# Reading a nanobody interface on a bacterial GAF domain

The target was a GAF domain-containing protein from a Planctomycetota bacterium. The site in question combined an exposed helix with neighboring strands and loops.

Target sequence: MSRDALVPSLPDDFREAWSLVVAGSHDRVEEVMSSLLSATGARAVGWWRRIGDELEQLSFRAVADMPQEVQLGFMAATGRVPLSRVDLGCVRAAAELRPVVAREDAGQRGLSGSASWLERFGASQSLALPIVRSGNVIGVVAIATADTFDERSPIWTTLAAIVAELSSE

The binder was a 118-residue nanobody, which started as: QVQLQESGGGLVQPGGSLRLSCAASGSISGILLIGWYRQVPGKERELVATIFSNGRTYFADSARGRFTISRGNAKNTVYLQMNNLKPEDTAVYYCWSLEDADIDNNTWGQGTQVTVSS

The predicted pose of the binder on its target:
């Protein structure tokens, strides 16, 4: 794994959590998501798995000062979401098998759902990365941050390392 | 419009149990979640538990392990089972529903008093 990641052990921790999810246990999901939130300083982090033509939310965690109605609203809106909802960055990443970045102009780029949620999160950027095995999306990990960043940032590197580990058989 | 009617509050000894009910009526097909908040006088409301339309549940730390939340057979009633009650659980408990993630479309019940005292 890359030495540039913020928490080098986190990809292995996510793999263990995923193995438990496959076995029917969510015991470690909130732990690893809390670690991701804390390590990156993000406003919010989310993890979805694919079930059929939908993404099912495994976890969404936000900073302590996130208004509760915003947190519960997003959890409800993306608890189970069709892959046709490509106005959301997490869904678009899964549907198009690529990283999706949303910023202030997201609504002008066909990401109107992401634009609305970024504003409510108090975030300026989100990044969603698809988890892909054998050409098939199996999930998405996403992060929303107060500041913008690019692919050289340790935040990006950390998320990419997690997704690379989850994508490996 | 959604209407929520709570029931099941009352006085109970420490270590005891209560089951709160929230009956939803009206335009209930659009409900995204139903949940419970509680409020101690002089403090802000705090989340206790929620159940989402997809069946997922969410609990505040103070409730996890002691409380459970479920839907009735008709799916228009939500139950909060509270076990091993403690004096700090004393509060007015409010049922709450969210009908639109855009925040402006939610509904609160009238509240039901839970008192835990020796």
């Amino acid at each position: 794994m890359s030495r540039d990641a913020l928490v080098p052990s986190l990809p292995d921790d996510f793999r263990e959590a995923w193995s438990l999810v496959v076995a029917g246990s969510h015991d470690r999901v909130e732990e690893v998501m809390s670690s991701l939130l804390s390590a990156t300083g993000a406003r919010a982090v989310g993890w979805w798995r694919r079930i059929g033509d939908e993404l099912e939310q495994l976890s969404f965690r936000a900073v302590a000062d996130m208004p509760q109605e915003v947190q519960l609203g997003f959890m409800a809106a993306t608890g189970r979401v069709p892959l046709s909802r490509v106005d959301l960055g997490c869904v678009r990443a899964a549907a198009e098998l690529r990283p999706v970045v949303a910023r202030e102009d997201a609504g002008q780029r066909g990401l109107s759902g992401s634009a609305s949620w970024l504003e409510r999160f108090g975030a300026s950027q989100s990044l969603a990365l698809p988890i892909v095995r054998s050409g098939n999306v199996i999930g998405v990990v996403a992060i929303a941050t107060a500041d913008t960043f690019d692919e050289r940032s340790p935040i990006w590197t950390t998320l990419a390392a997690i997704v690379a580990e989850l994508s490996s058989e | 419009q959604v209407q929520l009617q709570e029931s099941g509050g009352g006085l109970v000894q420490p270590g005891g149990s209560l089951r709160l009910s929230c009956a939803a009526s009206g335009s209930i097909s659009g409900i995204l979640l139903i949940g419970w908040y509680r409020q101690v006088p002089g403090k802000e409301r705090e989340l206790v538990a929620t159940i989402f339309s997809n069946g997922r549940t969410y609990f505040a730390d103070s409730a996890r392990g002691r409380f459970t939340i479920s839907r009735g057979n008709a799916k228009n009633t939500v139950y909060l089972q509270m076990n091993n009650l403690k004096p700090e659980d004393t509060a007015v408990y409010y049922c709450w529903s969210l009908e639109d993630a855009d925040i402006d479309n939610n509904t609160w019940g009238q509240g039901t008093q839970v008192t835990v005292s020796s």

Residues are numbered sequentially along each chain, not by an antibody scheme. Every structure and every effect on binding described here came from computation rather than experiment. Each variant was built on the best design so far, the baseline, and compared with it.

## CDR2 and the target's strands

When R56M in CDR2 and A101G in CDR3 were modeled together, the complex with the target was essentially unaffected. Neither the starting nanobody nor this variant could be placed reliably on the target, so there were no trustworthy contacts to compare. The starting sequence remained the baseline.

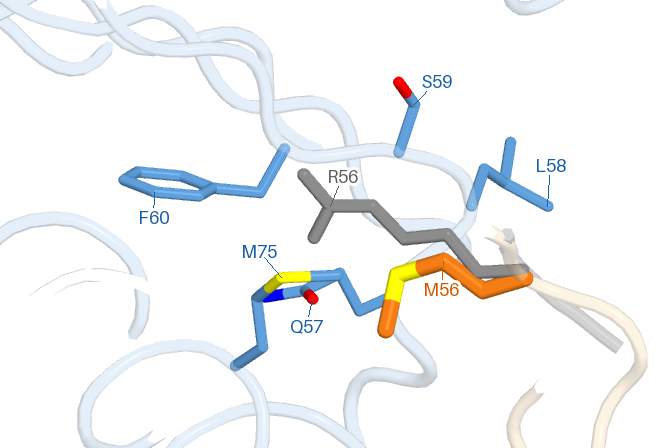
R56M near target Gln57, Leu58, Ser59, Phe60 and Met75, with the old binder laid onto the new pose, the old side chain gray, the new one orange and target residues blue. In every panel, a dashed line is a polar contact in that particular model; a bond that most other predictions lack is treated as absent in the text.

By the model's reckoning, the N54T variant was a stronger binder than the baseline. The nanobody now had a defined pose, in which Thr54 of CDR2 rested against Gly79 in a target loop. Glycine leaves its backbone exposed, and threonine's short, branched side chain may have fitted that surface better than asparagine's more polar amide. N54T was carried forward.

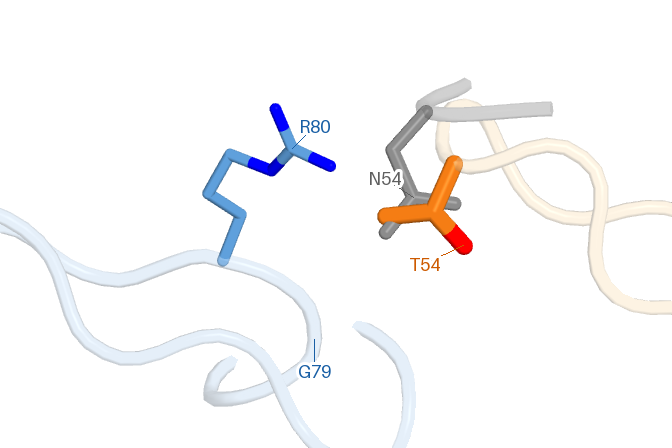
N54T beside target Gly79 and Arg80.

## CDR1 and the end of the helix

With L32I in CDR1, the complex was predicted to form far less readily. The binder's Leu32 had lain against Ala76 of the target helix, and with isoleucine the pose became uncertain. These side chains have the same size and similar hydrophobicity, so shape was the likely problem: isoleucine branches closer to the backbone and may have disturbed the loop. Leu32 stayed.

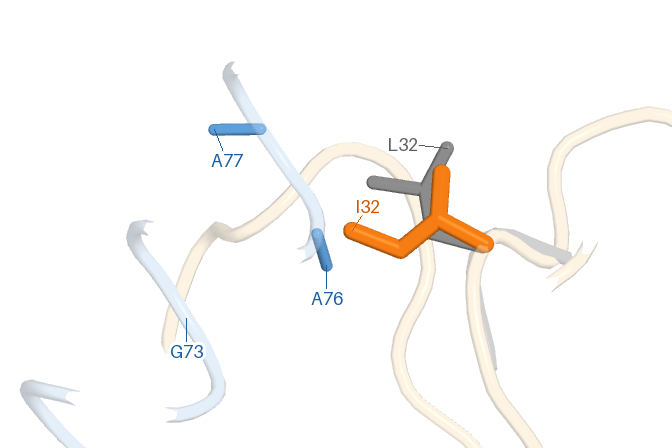
L32I laid onto the earlier pose, near target Gly73, Ala76 and Ala77.

Bottom line on G30S: predicted binding was about the same. This CDR1 position made no consistent contact with the target as either glycine or serine, so the added hydroxyl apparently had little to gain or disrupt. The baseline kept Gly30.

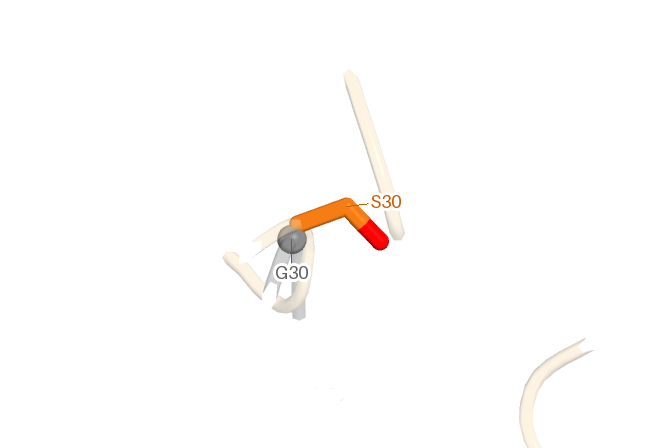
G30S, with no target residue close enough to be drawn.

## The hydrophobic face of the helix

When F52M and T54N were modeled together, the complex was strongly destabilized. In the baseline, Phe52 of CDR2 had covered target Leu72, Met75 and Ala76, a hydrophobic patch along one side of the helix, while the binder's Thr54 met target Gly79. The variant had no reliable pose and was dropped. It both removed an aromatic ring and undid the earlier gain, so this comparison could not divide the blame.

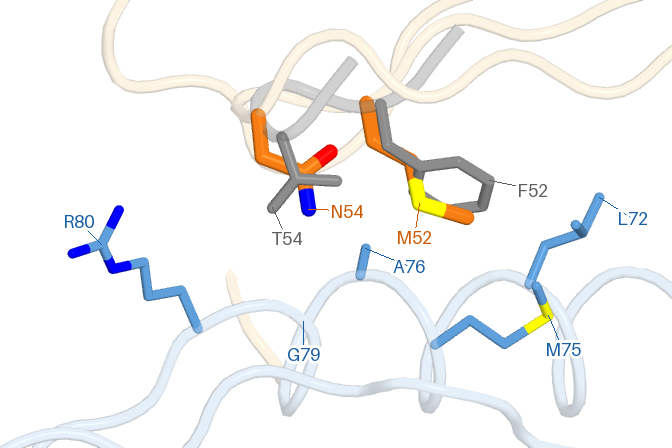
F52M and T54N with target Leu72, Met75, Ala76, Gly79 and Arg80.

The model rated the F52W variant a far weaker binder than the baseline. The fit of the binder's Phe52 against target Leu72, Met75 and Ala76 gave way to an uncertain placement. Being aromatic was evidently not enough, and the larger indole may have been too bulky for the space between CDR2 and the helix.

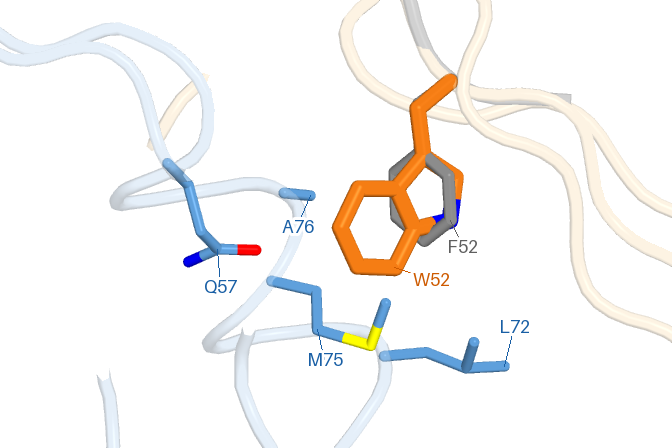
F52W laid onto the earlier pose, near target Gln57, Leu72, Met75 and Ala76.

With F52W and the CDR3 change L98F combined, the complex was expected to form far less readily. The binder's Leu98 had only grazed target Gly73 and Ala76, next to the patch under Phe52. A larger side chain could in principle have filled that gap, but no dependable pose emerged. Since F52W was damaging alone, this showed only that L98F did not rescue it.

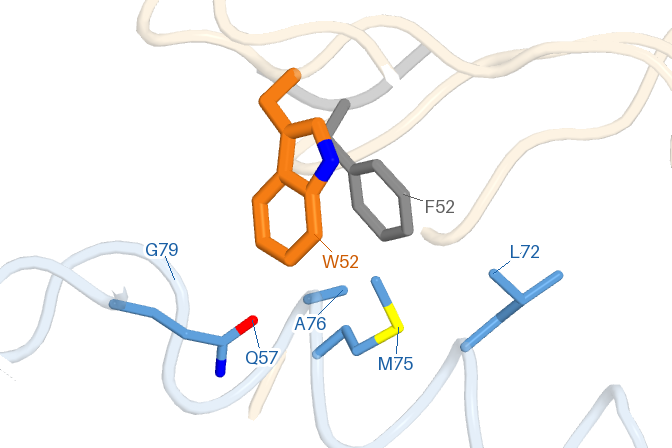
F52W with target Gln57, Leu72, Met75, Ala76 and Gly79.

For F52V, the bottom line was much poorer predicted binding. Valine kept the position hydrophobic, yet the nanobody lost its defined placement. Such a short side chain probably could not span target Leu72, Met75 and Ala76 as the phenyl ring had.

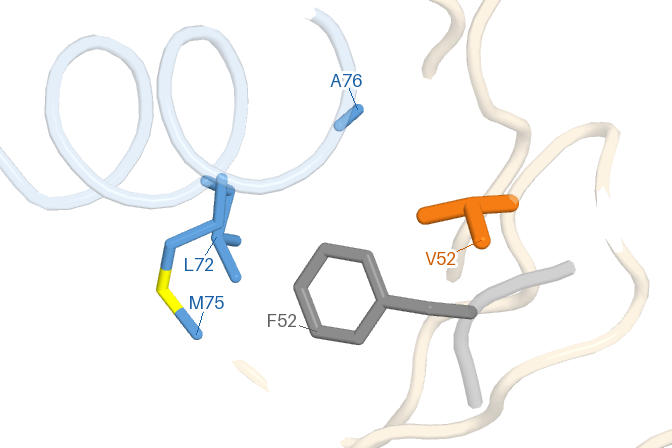
F52V opposite target Leu72, Met75 and Ala76.

When F52M was modeled alone, the complex was strongly destabilized. The pose was lost even with the binder's Thr54 in place, so methionine was enough to do the damage. It approaches phenylalanine in size but is flexible and has no flat face, which suggests that target Leu72, Met75 and Ala76 were better served by a rigid ring.

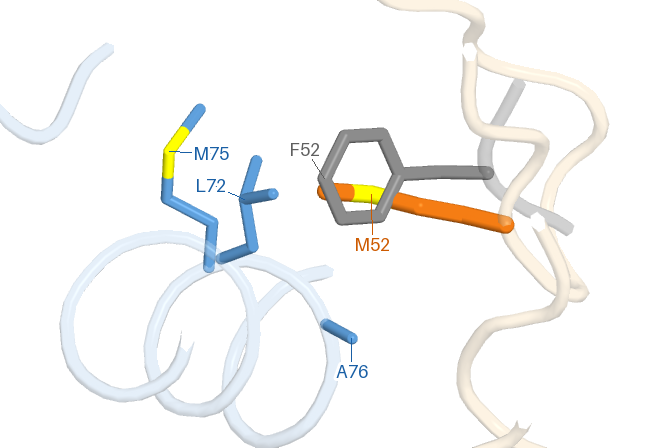
F52M opposite target Leu72, Met75 and Ala76.

By the model's reckoning, the variant with F52G and Y58W was a far weaker binder than the baseline. Both CDR2 residues had leaned on target Leu72, with Phe52 also reaching Met75 and Ala76. Removing one ring while enlarging the other left no credible pose. Losing Phe52 was a plausible cause, though Y58W was never tested alone. The baseline kept both original rings.

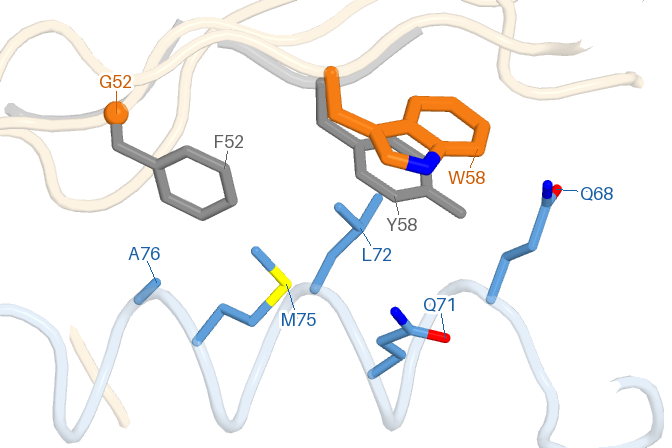
Y58W and F52G laid onto the earlier pose, near target Gln68, Gln71, Leu72, Met75 and Ala76.

## CDR1 and CDR3 around the patch

With L33R in CDR1 and I103V in CDR3, the complex was predicted to form far less readily. The binder's Leu33 had brushed target Leu72 and Ala76, while its Ile103 made light contact with target Glu69, Val70, Gly73, Trp117 and Arg120. The variant could not be placed with confidence and was discarded. A charge beside the hydrophobic patch may have been costly, as may the shorter side chain in CDR3, but the effects were not separated.

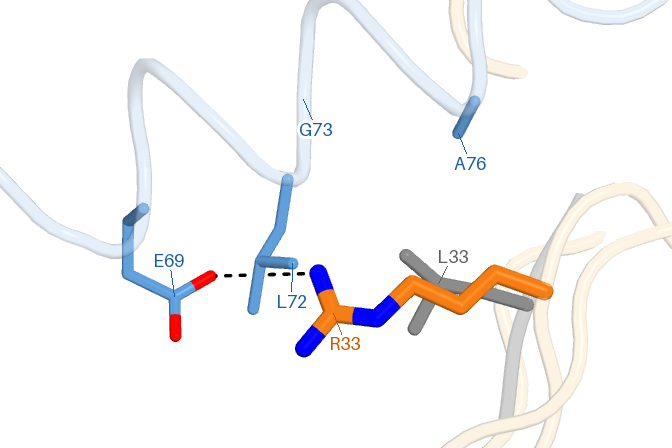
L33R near target Glu69, Leu72, Gly73 and Ala76.

Bottom line on I31R with A101G: improved predicted binding. In CDR1, Ile31 had made no lasting contact, whereas Arg31 hydrogen-bonded to the backbone of target Arg80. Arginine's long side chain can donate to a backbone carbonyl even when that carbonyl belongs to another arginine. In CDR3, Ala101 had formed a backbone hydrogen bond to target Arg120, while Gly101 instead skimmed target Gly73, Ala76, Ala77 and Trp117.

Elsewhere, the binder's Leu33 settled against target Leu72, while its Leu32 and Tyr58 lost their packing on target Ala76 and Leu72, respectively. The new hydrogen bond and a more flexible CDR3 may both have helped. A101G had appeared earlier only in another pair, with no defined pose, so neither change could take sole credit. Both entered the baseline.

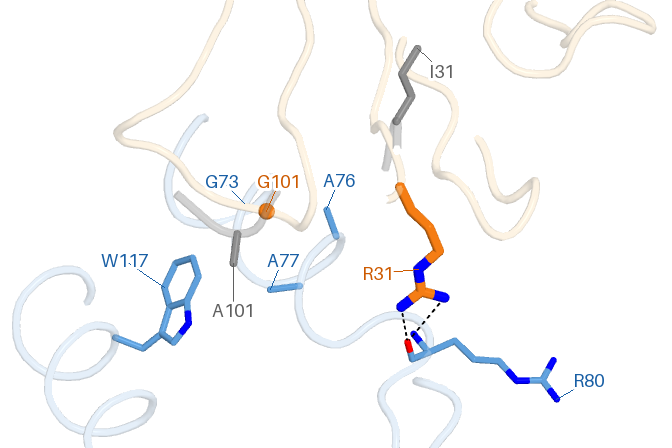
A101G and I31R with target Gly73, Ala76, Ala77, Arg80 and Trp117.

## The flanks of the interface

When R56M and I103V were modeled on this baseline, the complex was strongly destabilized. The binder's Arg56 had hydrogen-bonded to the backbone of Gln57 in a target strand, and its Ile103 by now sat against target Glu69, Val70, Trp117 and Arg120. Methionine's side chain cannot donate that bond and valine has less reach, so either could have contributed to the loss of a reliable pose.

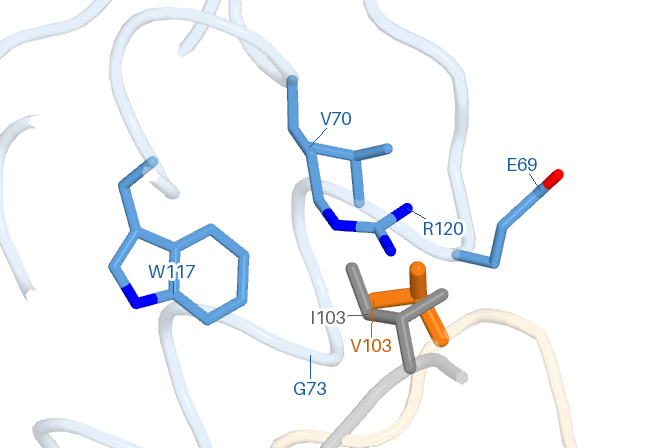
I103V near target Glu69, Val70, Gly73, Trp117 and Arg120.

The model judged the variant with R56P and I103N a far weaker binder than the baseline. Again, no clear pose remained. Proline removed the donor to target Gln57 and may have strained CDR2, while asparagine put a polar amide where isoleucine had met target Val70 and Trp117. Their separate costs were unknown.

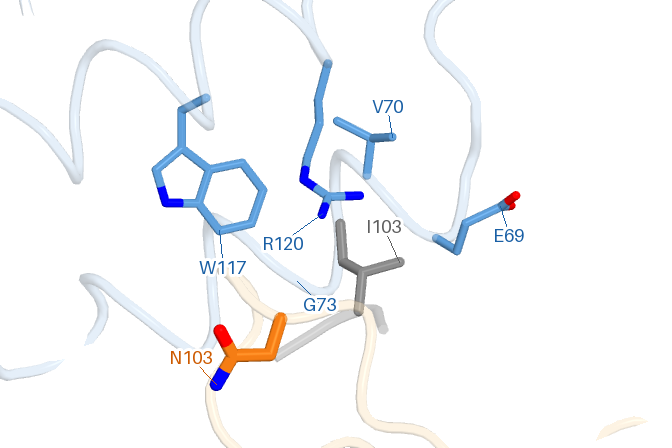
I103N laid onto the earlier pose, near target Glu69, Val70, Gly73, Trp117 and Arg120.

With R31K and F52W, the complex was expected to form far less readily. The binder's Arg31 had reached the backbone of target Arg80, and its Phe52 had covered target Met75 and Ala76, but the variant had no dependable placement. Lysine preserved the charge with a shorter reach and fewer hydrogen-bond donors. Still, tryptophan was the likelier culprit, given its earlier effect alone.

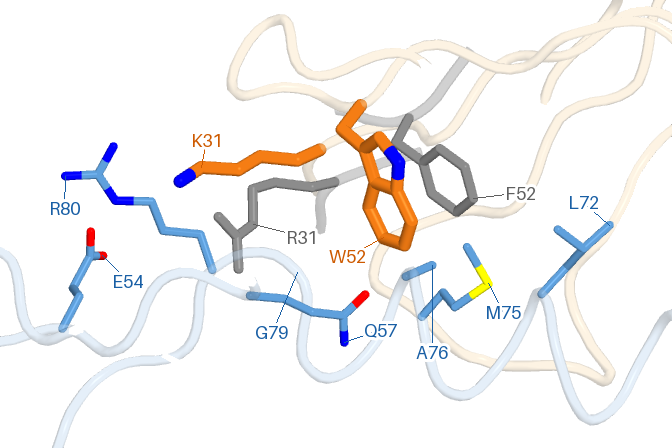
F52W and R31K with target Gln57, Leu72, Met75, Ala76, Gly79 and Arg80.

For R56M with I103S, the bottom line was much poorer predicted binding. This variant did keep a defined pose. The binder's Met56 lay against target Gln57 and Met75 in place of the hydrogen bond, and Ser103 made no stable contact. The binder also lost the salt bridge from its Asp104 to target Arg120, along with the packing of Leu33 on target Leu72 and of Phe52 on target Ala76.

New packing appeared from binder Thr54, Tyr58 and Leu98 to target Glu56, Leu72 and Ala76, respectively, but apparently did not make up for those losses. The baseline kept Arg56 and Ile103, although neither had been changed in isolation.

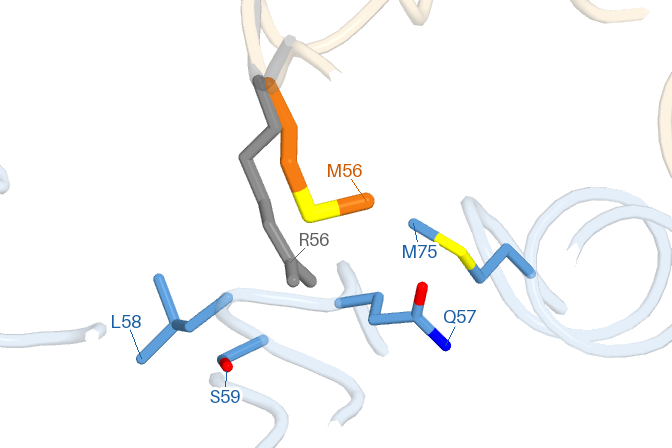
R56M near target Gln57, Leu58, Ser59 and Met75, with the old binder laid onto the new pose.

When D100E and N106R, both in CDR3, were modeled together, the complex was stabilized. The binder's Asn106 had had no regular partner, whereas Arg106 formed a salt bridge with target Glu69. Its Asp100 had just grazed target Ala77, and Glu100 made similarly light contact with target Ala76, Gly79 and Arg80.

The pose also shifted. The binder's framework Tyr37 gained a hydrogen bond to target Glu69, and its Gly30 backbone gained one to target Arg80, while Arg31 exchanged its hydrogen bond with that residue for packing. Binder Leu33 and Leu47 lost their packing on target Leu72 and Gln68, respectively. The salt bridge was the most obvious explanation for the gain, but paired changes and a moving pose left that an inference. Both changes were kept.

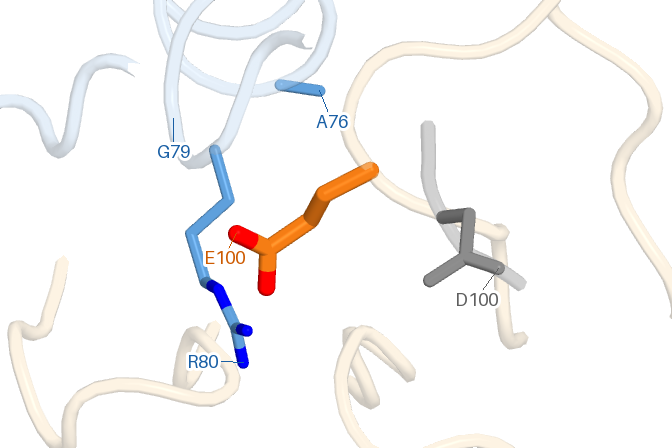
D100E near target Ala76, Gly79 and Arg80, with the old binder laid onto the new pose.

## The interface as a whole

The best design carried I31R, N54T, D100E, A101G and N106R. It was predicted to bind far better than the start, with moderate confidence in the modeled interface.

Its sequence was: QVQLQESGGGLVQPGGSLRLSCAASGSISGRLLIGWYRQVPGKERELVATIFSTGRTYFADSARGRFTISRGNAKNTVYLQMNNLKPEDTAVYYCWSLEEGDIDNRTWGQGTQVTVSS

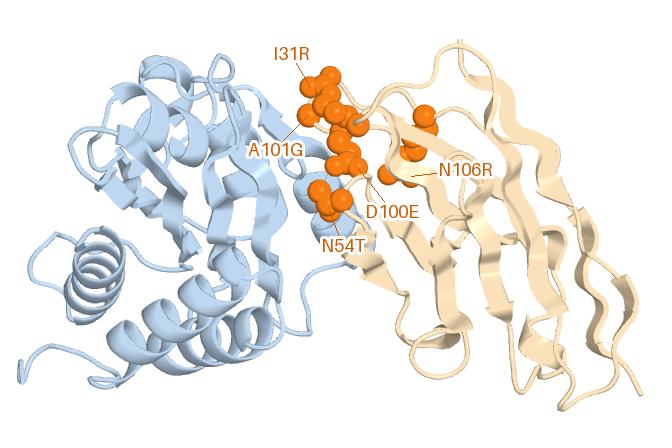
The whole final complex, with the target pale blue, the binder pale orange and the side chains that differ from the start as orange spheres.

The predictions favored a hydrophobic center over target Leu72, Met75 and Ala76. The clearest preference was for phenylalanine at binder position 52, where larger, smaller and more flexible replacements all fared far worse. In the final model, Phe52 covered target Met75 and Ala76, helped at Ala76 by binder Leu33. Binder Tyr37, Leu47, Thr50, Tyr58 and Trp96 surrounded target Leu72, so the framework contributed alongside the loops.

Around that center, the favored design offered polar partners. Binder Arg106 and Tyr37 engaged target Glu69, and binder Arg56 hydrogen-bonded to target Gln57. The compact Thr54 fitted against target Glu56 and Arg80, the latter also met by binder Gly30 and Arg31. Binder Tyr58 hydrogen-bonded to target Gln68 and Gln71, with the backbones of binder Phe59 and Asp61 also holding Gln68. The binder's Gly101 used its backbone to bond with target Ala76 and Arg85.

The predictions argued against replacing binder Phe52 or swapping Leu32 for isoleucine. With less certainty, because the changes came in pairs, they also disfavored a charge at binder position 33, removing Arg56 and shortening Ile103. Overall, they favored closely fitted nonpolar side chains on the helix face, with charges and hydrogen-bond donors around its rim.